# Side-chain substitutions in a nanobody directed at a bacterial cyclic nucleotide-binding domain

A protein surface that mixes nonpolar side chains with charges and exposed backbone poses a dual problem: a binder must cover the former while replacing the water that satisfies the latter. The target here, a cyclic nucleotide-binding domain-containing protein from Gammaproteobacteria, presents such a site. All structures are computed, and each effect on binding is a judgment drawn from the modelled interface rather than a measurement.

Target sequence: MDFLKHFVDWPNVASFEAQDIIFCEREPAEHLYVILSGEVELTFHGESLAIEQKGGIIGEMAVIDSASRNVLATALTPVTAAKLNTEQFRSMIDENTSFAMHAMATLANRLRAADNFIRRKLQDSAG

Starting nanobody: QVQLQESGGGLVQAGGSLRLSCAASGSLSSFNAMGWYRQAPGKEREQVAGIGRRGYLNYADSVKGRFTISRDNDTVYLQMNSLKPEDTAVYYCAAWYYIEGEYGRPEYYWGQGTQVTVSS

Backbone model:
Amino acid sequence: MDFLKHFVDWPNVASFEAQDIIFCEREPAEHLYVILSGEVELTFHGESLAIEQKGGIIGEMAVIDSASRNVLATALTPVTAAKLNTEQFRSMIDENTSFAMHAMATLANRLRAADNFIRRKLQDSAG
Amino acid sequence: QVQLQESGGGLVQAGGSLRLSCAASGSLSSFNAMGWYRQAPGKEREQVAGIGRRGYLNYADSVKGRFTISRDNDTVYLQMNSLKPEDTAVYYCAAWYYIEGEYGRPEYYWGQGTQVTVSS
Repeated sequence: MDFLKHFVDWPNVASFEAQDIIFCEREPAEHLYVILSGEVELTFHGESLAIEQKGGIIGEMAVIDSASRNVLATALTPVTAAKLNTEQFRSMIDENTSFAMHAMATLANRLRAADNFIRRKLQDSAG
Repeated sequence: QVQLQESGGGLVQAGGSLRLSCAASGSLSSFNAMGWYRQAPGKEREQVAGIGRRGYLNYADSVKGRFTISRDNDTVYLQMNSLKPEDTAVYYCAAWYYIEGEYGRPEYYWGQGTQVTVSS
């Protein structure tokens, strides 16, 4: 993940302790986070959707489509994260193909997780 | 022993300007980033502006276009133009670098603060 070099001197960094809530479902959102260290769990209505680590992107949907947060993000360990607004996110995508490809891979993985969740719930309902 | 000292605060009329400066002493290495934070009575401390060693910038939406952060080594400046009464706060200089690997826990150093008061 060579794009992480851009965040070594990022001017807007947040720190969280284990068990801290980073953001809640339905919160207004002005920024996303790139995880620099630690682990973050994303949950939807009590169900774990993903655990993101160093290089992981969280909160991107609200910045991409100007919607509110769609999941709960909880720090599982101490976490350090870079905070990016929409303009900074666009600039990183425009200037760094590696970051753009990583962002797309993140969305693809989230879609796969959602598909698997839906498939499991449909099987449970049929059974 | 790292110490940060703010200067340039004071009382100014709305629409006026102030320039804050902050010098670091006792640092053995250059900080990864420096910034200005403010805290008004009864409010949480917020980042007003930040600047990385290579020049990455961040501004709070409430000051964008009015404030300009700049950095010369371990001295950081905040030019504050078109000041509003809502800008009244204690302004703190901060600087940090990582102490647990490349992106581990940041270690922050803070100044004691300088009061900025904007009268209407």

Numbering is sequential along each chain rather than by an antibody convention. The site spans a helical stretch of the target (K5 to D9), the following loop (W10 to N12) and nearby strands. Every mutation is in the binder, and each variant is compared with the baseline, the best design up to that point.

## 1. N58Y

The binder bearing N58Y is predicted to outperform the starting design. In CDR2, N58 rests against target P11 and N12 and hydrogen-bonds to target Q88. Tyrosine keeps the loop contacts but loses that bond, and binder G104 loses its backbone bond to target T80. A broad aromatic face probably covers the proline well enough to outweigh both losses. N58Y enters the baseline.

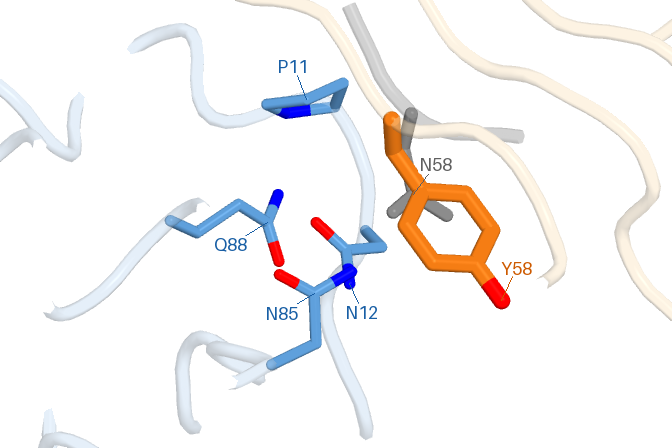
N58Y, with the old side chain gray, the new one orange, and target P11, N12, N85 and Q88 blue. Here and below, any dashes link polar atoms that lie close in one sampled model; the text follows the consensus of the predictions, so the two can differ.

## 2. E102R

The predicted effect of E102R on binding is neutral. In the baseline, this CDR3 glutamate lies against target V8, and arginine does the same. Tolerance of a charge reversal suggests that the contact relies on the aliphatic part of the side chain. E102 is retained.

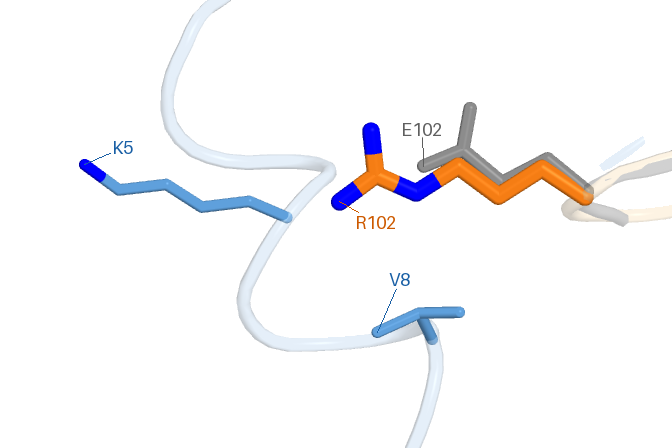
E102R beside target K5 and V8.

## 3. L57M

With L57M, predicted binding stays put. The backbone of CDR2 residue L57 hydrogen-bonds to target Q88, whereas methionine only grazes P11 and Q88. The bond from binder G104 to target T80 returns, possibly compensating. L57 is retained.

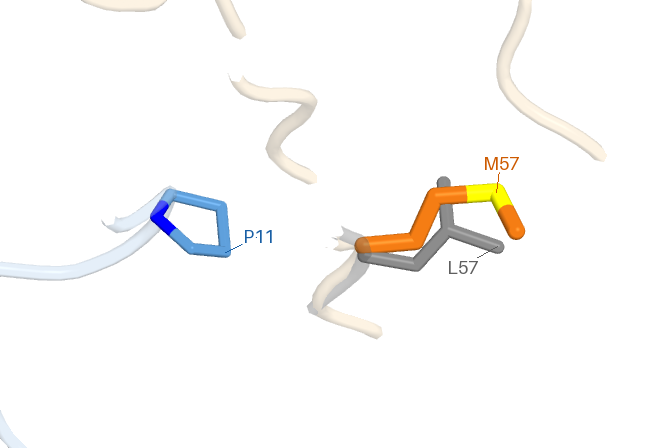
L57M beside target P11.

## 4. W96Y

With W96Y, the binder's modelled hold on the target is unchanged. W96 in CDR3 covers target P11 and V13. Tyrosine keeps the V13 contact and exchanges the other for a hydrogen bond to the backbone of target W10, while binder Y108 bonds to the V13 backbone. Polar gains appear to balance the lost packing, and W96 stays.

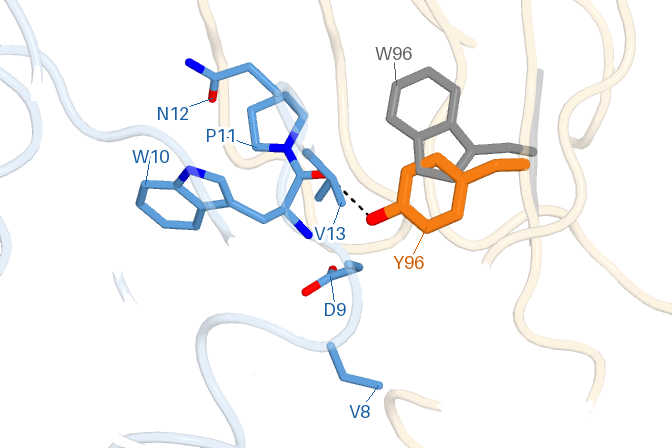
W96Y beside the target segment from V8 to V13.

## 5. Y58R

Upon Y58R, the complex is predicted to form far less readily. Y58 lies against target P11 and N12, but the arginine variant cannot be placed reliably, so its contacts are unknown. A flexible, charged chain is presumably a poor substitute for a ring over proline. Y58 stays.

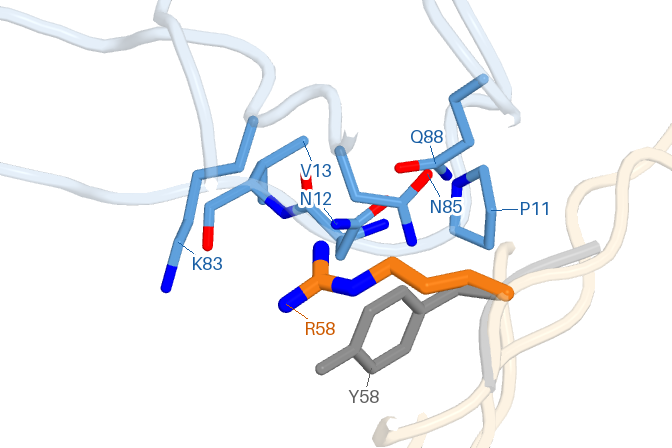
Y58R laid onto the baseline pose, with target P11, N12, V13, K83, N85 and Q88.

## 6. Y58T

Once Y58T is introduced, the predicted interaction weakens sharply. Threonine still touches target P11 and, like the original asparagine, hydrogen-bonds to Q88, but it loses N12. Binder Q47 and Y108 gain bonds to target N12 and the V13 backbone, respectively, without rescuing the design. Coverage of the loop seems to matter more than these polar contacts, and Y58 is kept.

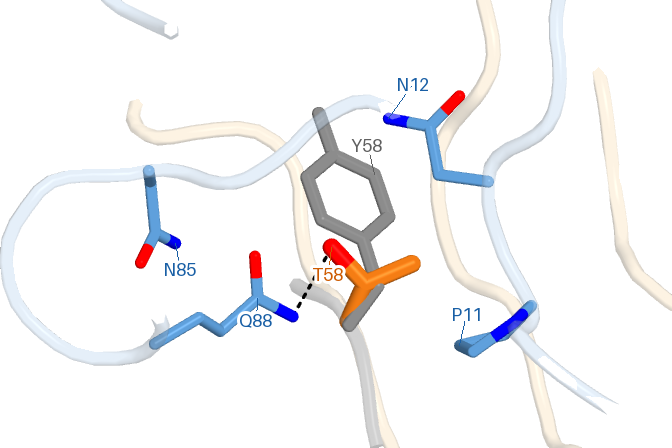
Y58T beside target P11, N12, N85 and Q88.

## 7. Y98F

The binder bearing Y98F is expected to perform like the baseline. In CDR3, Y98 makes only glancing contact with target F7, V8, V13, L36 and T80. Phenylalanine settles more closely against V8, L36 and T80, and binder R105 gains a salt bridge to target E17. These gains bring no evident benefit, though the hydroxyl appears dispensable in this background. Y98 is retained.

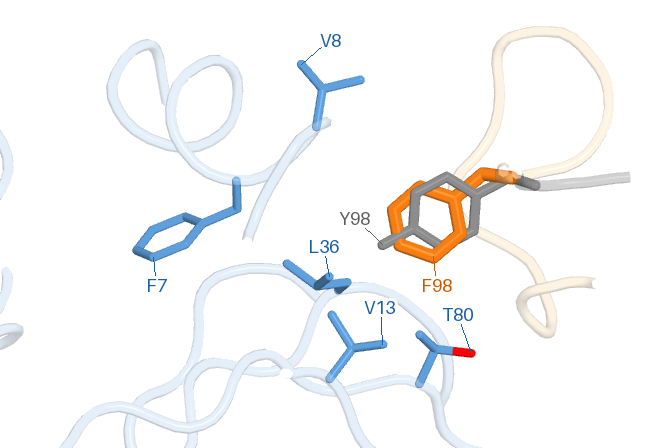
Y98F among target F7, V8, V13, L36 and T80.

## 8. A33F

The computed effect of A33F on binding is a large reduction. A33 in CDR1 sits at the edge of contact with target D9, W10 and P11. Phenylalanine presses against P11, and CDR3 gains contacts, but binder Q47 loses its hold on the P11 backbone and N12, and binder R54 loses its salt bridge to D9. The added bulk probably shifts the target loop away from these partners. A33 stays.

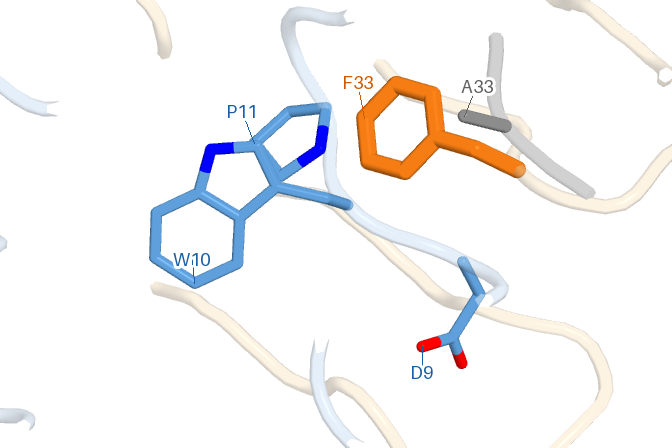
A33F beside target D9, W10 and P11.

## 9. L57I

For L57I, predicted binding holds steady. Like methionine, isoleucine loses the backbone bond to target Q88 and only brushes P11 and Q88; elsewhere, binder R105 pairs with target E17. Position 57 appears indifferent among these hydrophobic side chains, and leucine remains.

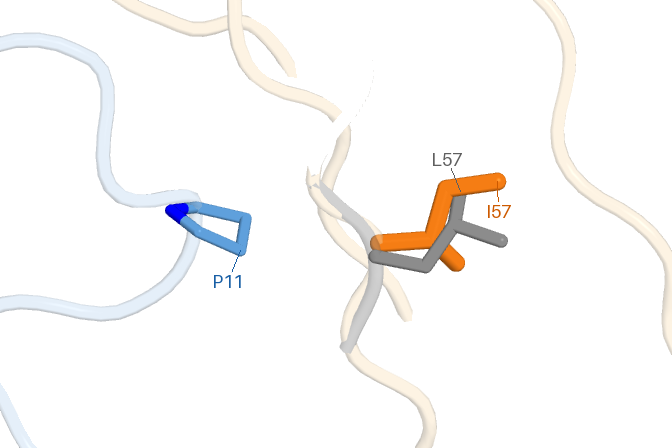
L57I beside target P11.

## 10. P106L

With P106L, the binder's predicted hold tightens. P106 in CDR3 scarcely reaches target S15 and T80, whereas leucine nestles against V13 and T80. Its longer nonpolar side chain plausibly fills space over these strand residues, although removing proline may also relax CDR3.

Other contacts shift too. Binder R53 and R54 lose backbone bonds to target D9, and binder Y103 loses its bond to the target L4 backbone. Meanwhile, binder N32 gains a hydrogen bond and R53 a salt bridge to D9, and R54 settles against target K5. The benefit therefore need not be purely local. P106L joins N58Y in the baseline.

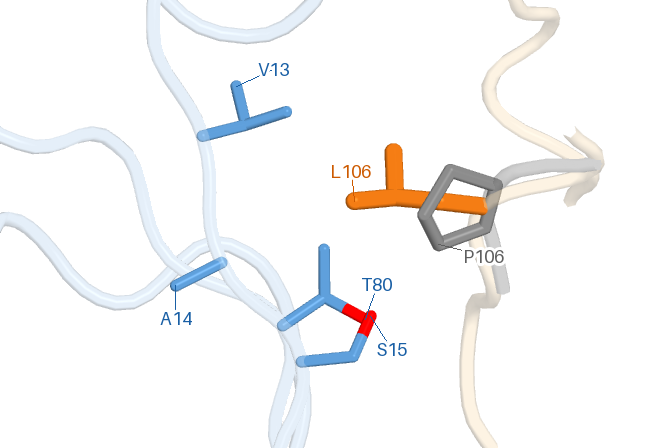
P106L beside target V13, A14, S15 and T80.

## 11. G50R

Upon G50R, the complex is expected to form much less readily. G50 in CDR2 lies just within reach of target P11, and the arginine variant yields no trustworthy binding geometry. The light contact of glycine may reflect a space too tight for a large side chain. G50 stays.

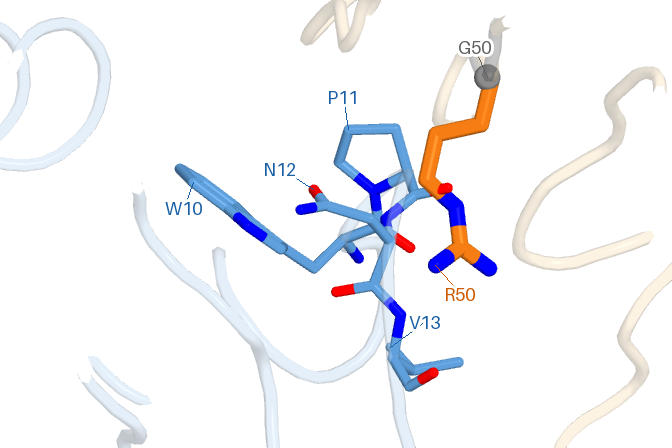
G50R laid onto the baseline pose, with target W10, P11, N12 and V13.

## 12. G50P

Once G50P is introduced, the modelled interaction weakens greatly, again without a dependable pose. Proline is compact and uncharged, so arginine's charge cannot be the whole difficulty at this position. Its ring may crowd target P11 or distort the binder's backbone. Glycine is kept.

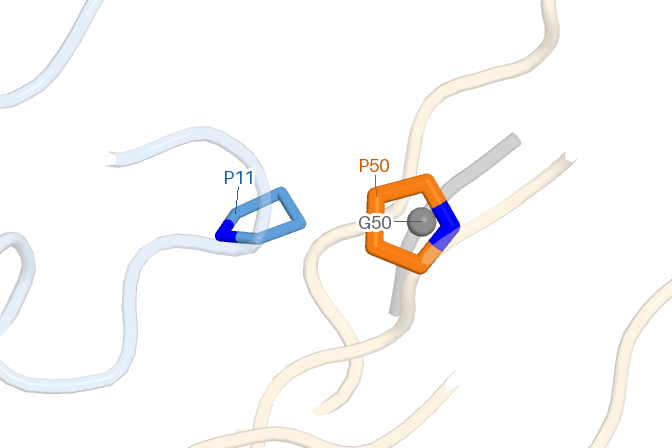
G50P beside target P11.

## 13. Y103H

The binder bearing Y103H is predicted to match the baseline. Y103 in CDR3 now rests against target G38, T77 and P78, while histidine merely skims S37. Losing this packing at no apparent cost suggests that it is peripheral. Y103 is retained.

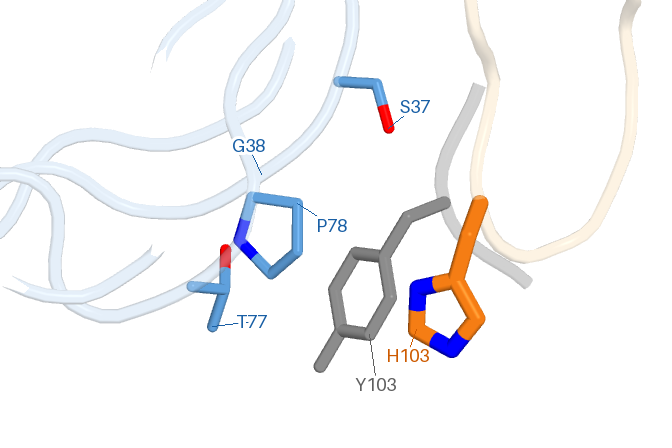
Y103H near target S37, G38, T77 and P78.

## 14. I51S

The computed effect of I51S on binding is neutral. Isoleucine and serine at this CDR2 position both make only marginal contact with target P11. The side chain probably points away from the interface, which would explain why its size and polarity matter little. I51 remains.

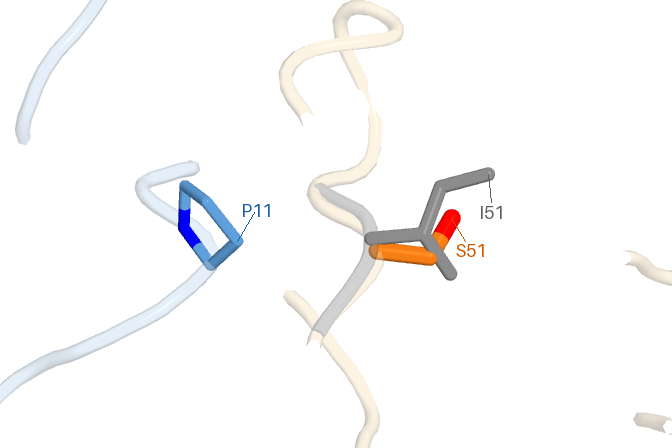
I51S near target P11.

## 15. G52W

With G52W, predicted binding drops steeply. G52 in CDR2 lightly contacts target D9 and P11, and the tryptophan variant has no reliably modelled complex. An indole ring likely obstructs the close approach of the target loop. G52 stays.

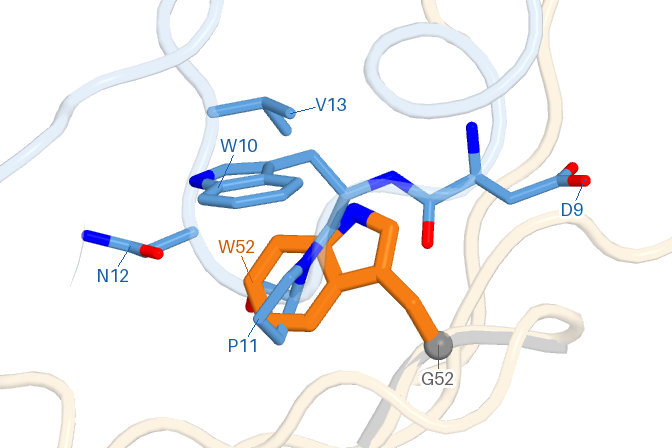
G52W laid onto the baseline pose, with the target segment from D9 to V13.

## 16. G50V

With G50V, the binder's predicted hold loosens markedly, and its placement is again uncertain. Even a modest hydrophobic group is not accommodated near target P11. Together with arginine and proline, valine points to a need for glycine's small size or backbone freedom. G50 is kept.

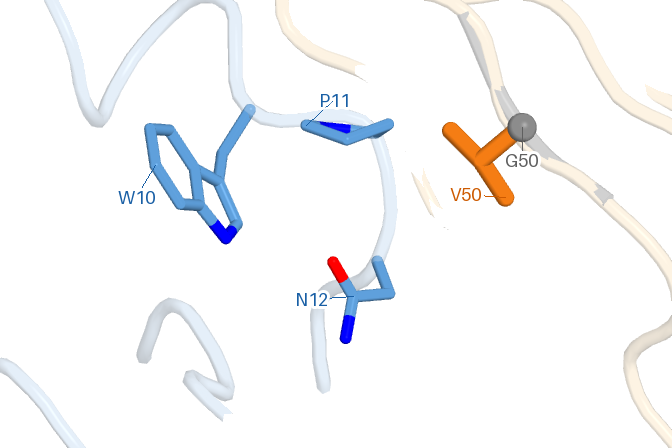
G50V laid onto the baseline pose, with target W10, P11 and N12.

## 17. Y58L

Upon Y58L, the complex is predicted to form far less readily. Leucine touches target P11 and N12 just as tyrosine does, and only the packing of binder Q47 against N12 is lost, so contacts alone do not explain the size of the drop. Across all residues tried here, the flat aromatic shape seems to count for more than hydrophobicity. Y58 is retained.

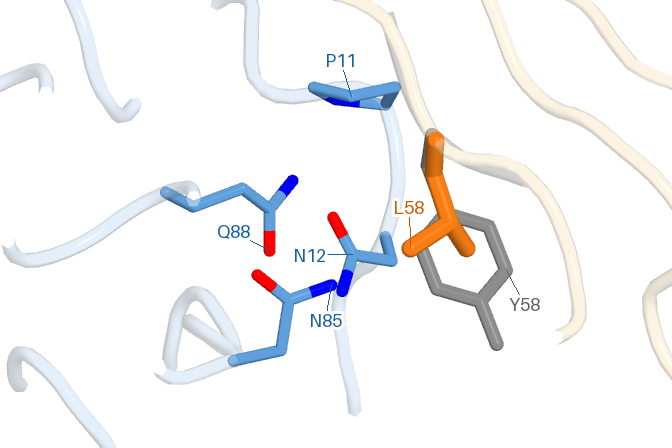
Y58L beside target P11, N12, N85 and Q88.

## Final design and requirements of the site

The best design carries N58Y and P106L. It is predicted to bind far better than the starting nanobody, and its interface is modelled with confidence.

Final sequence: QVQLQESGGGLVQAGGSLRLSCAASGSLSSFNAMGWYRQAPGKEREQVAGIGRRGYLYYADSVKGRFTISRDNDTVYLQMNSLKPEDTAVYYCAAWYYIEGEYGRLEYYWGQGTQVTVSS

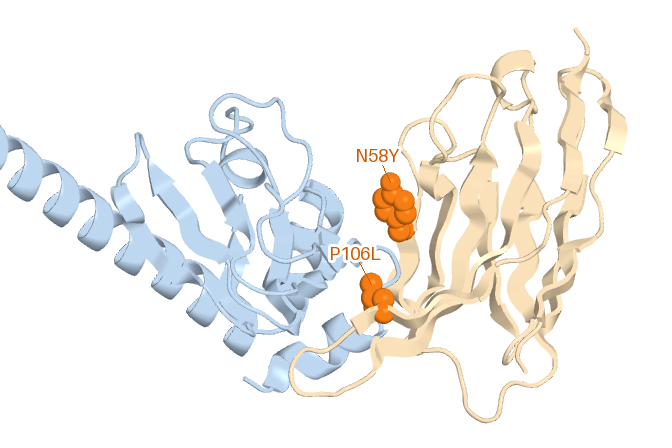
The final complex, with the target pale blue, the binder pale orange and the side chains that differ from the start as orange spheres.

The predictions favor a binder that closely surrounds the target's P11 loop, with tyrosine at binder position 58 over P11 and N12, an aromatic residue at 96, and leucine at 106 against target V13 and T80. In the final model, binder R53 and R54 form salt bridges with target D9, N32 hydrogen-bonds to it, and Q47 bonds to the P11 backbone. Binder Y56 contacts target H6, W10, P11, M92 and E95. These supporting residues are not varied here, so their importance is inferred from contacts alone.

Binder positions 51, 57, 98, 102 and 103 tolerate the substitutions tried, without predicted gain. The predictions disfavor replacing Y58 with arginine, threonine or leucine, and adding bulk at A33, G50 or G52, where small residues appear to leave the room that the target loop needs.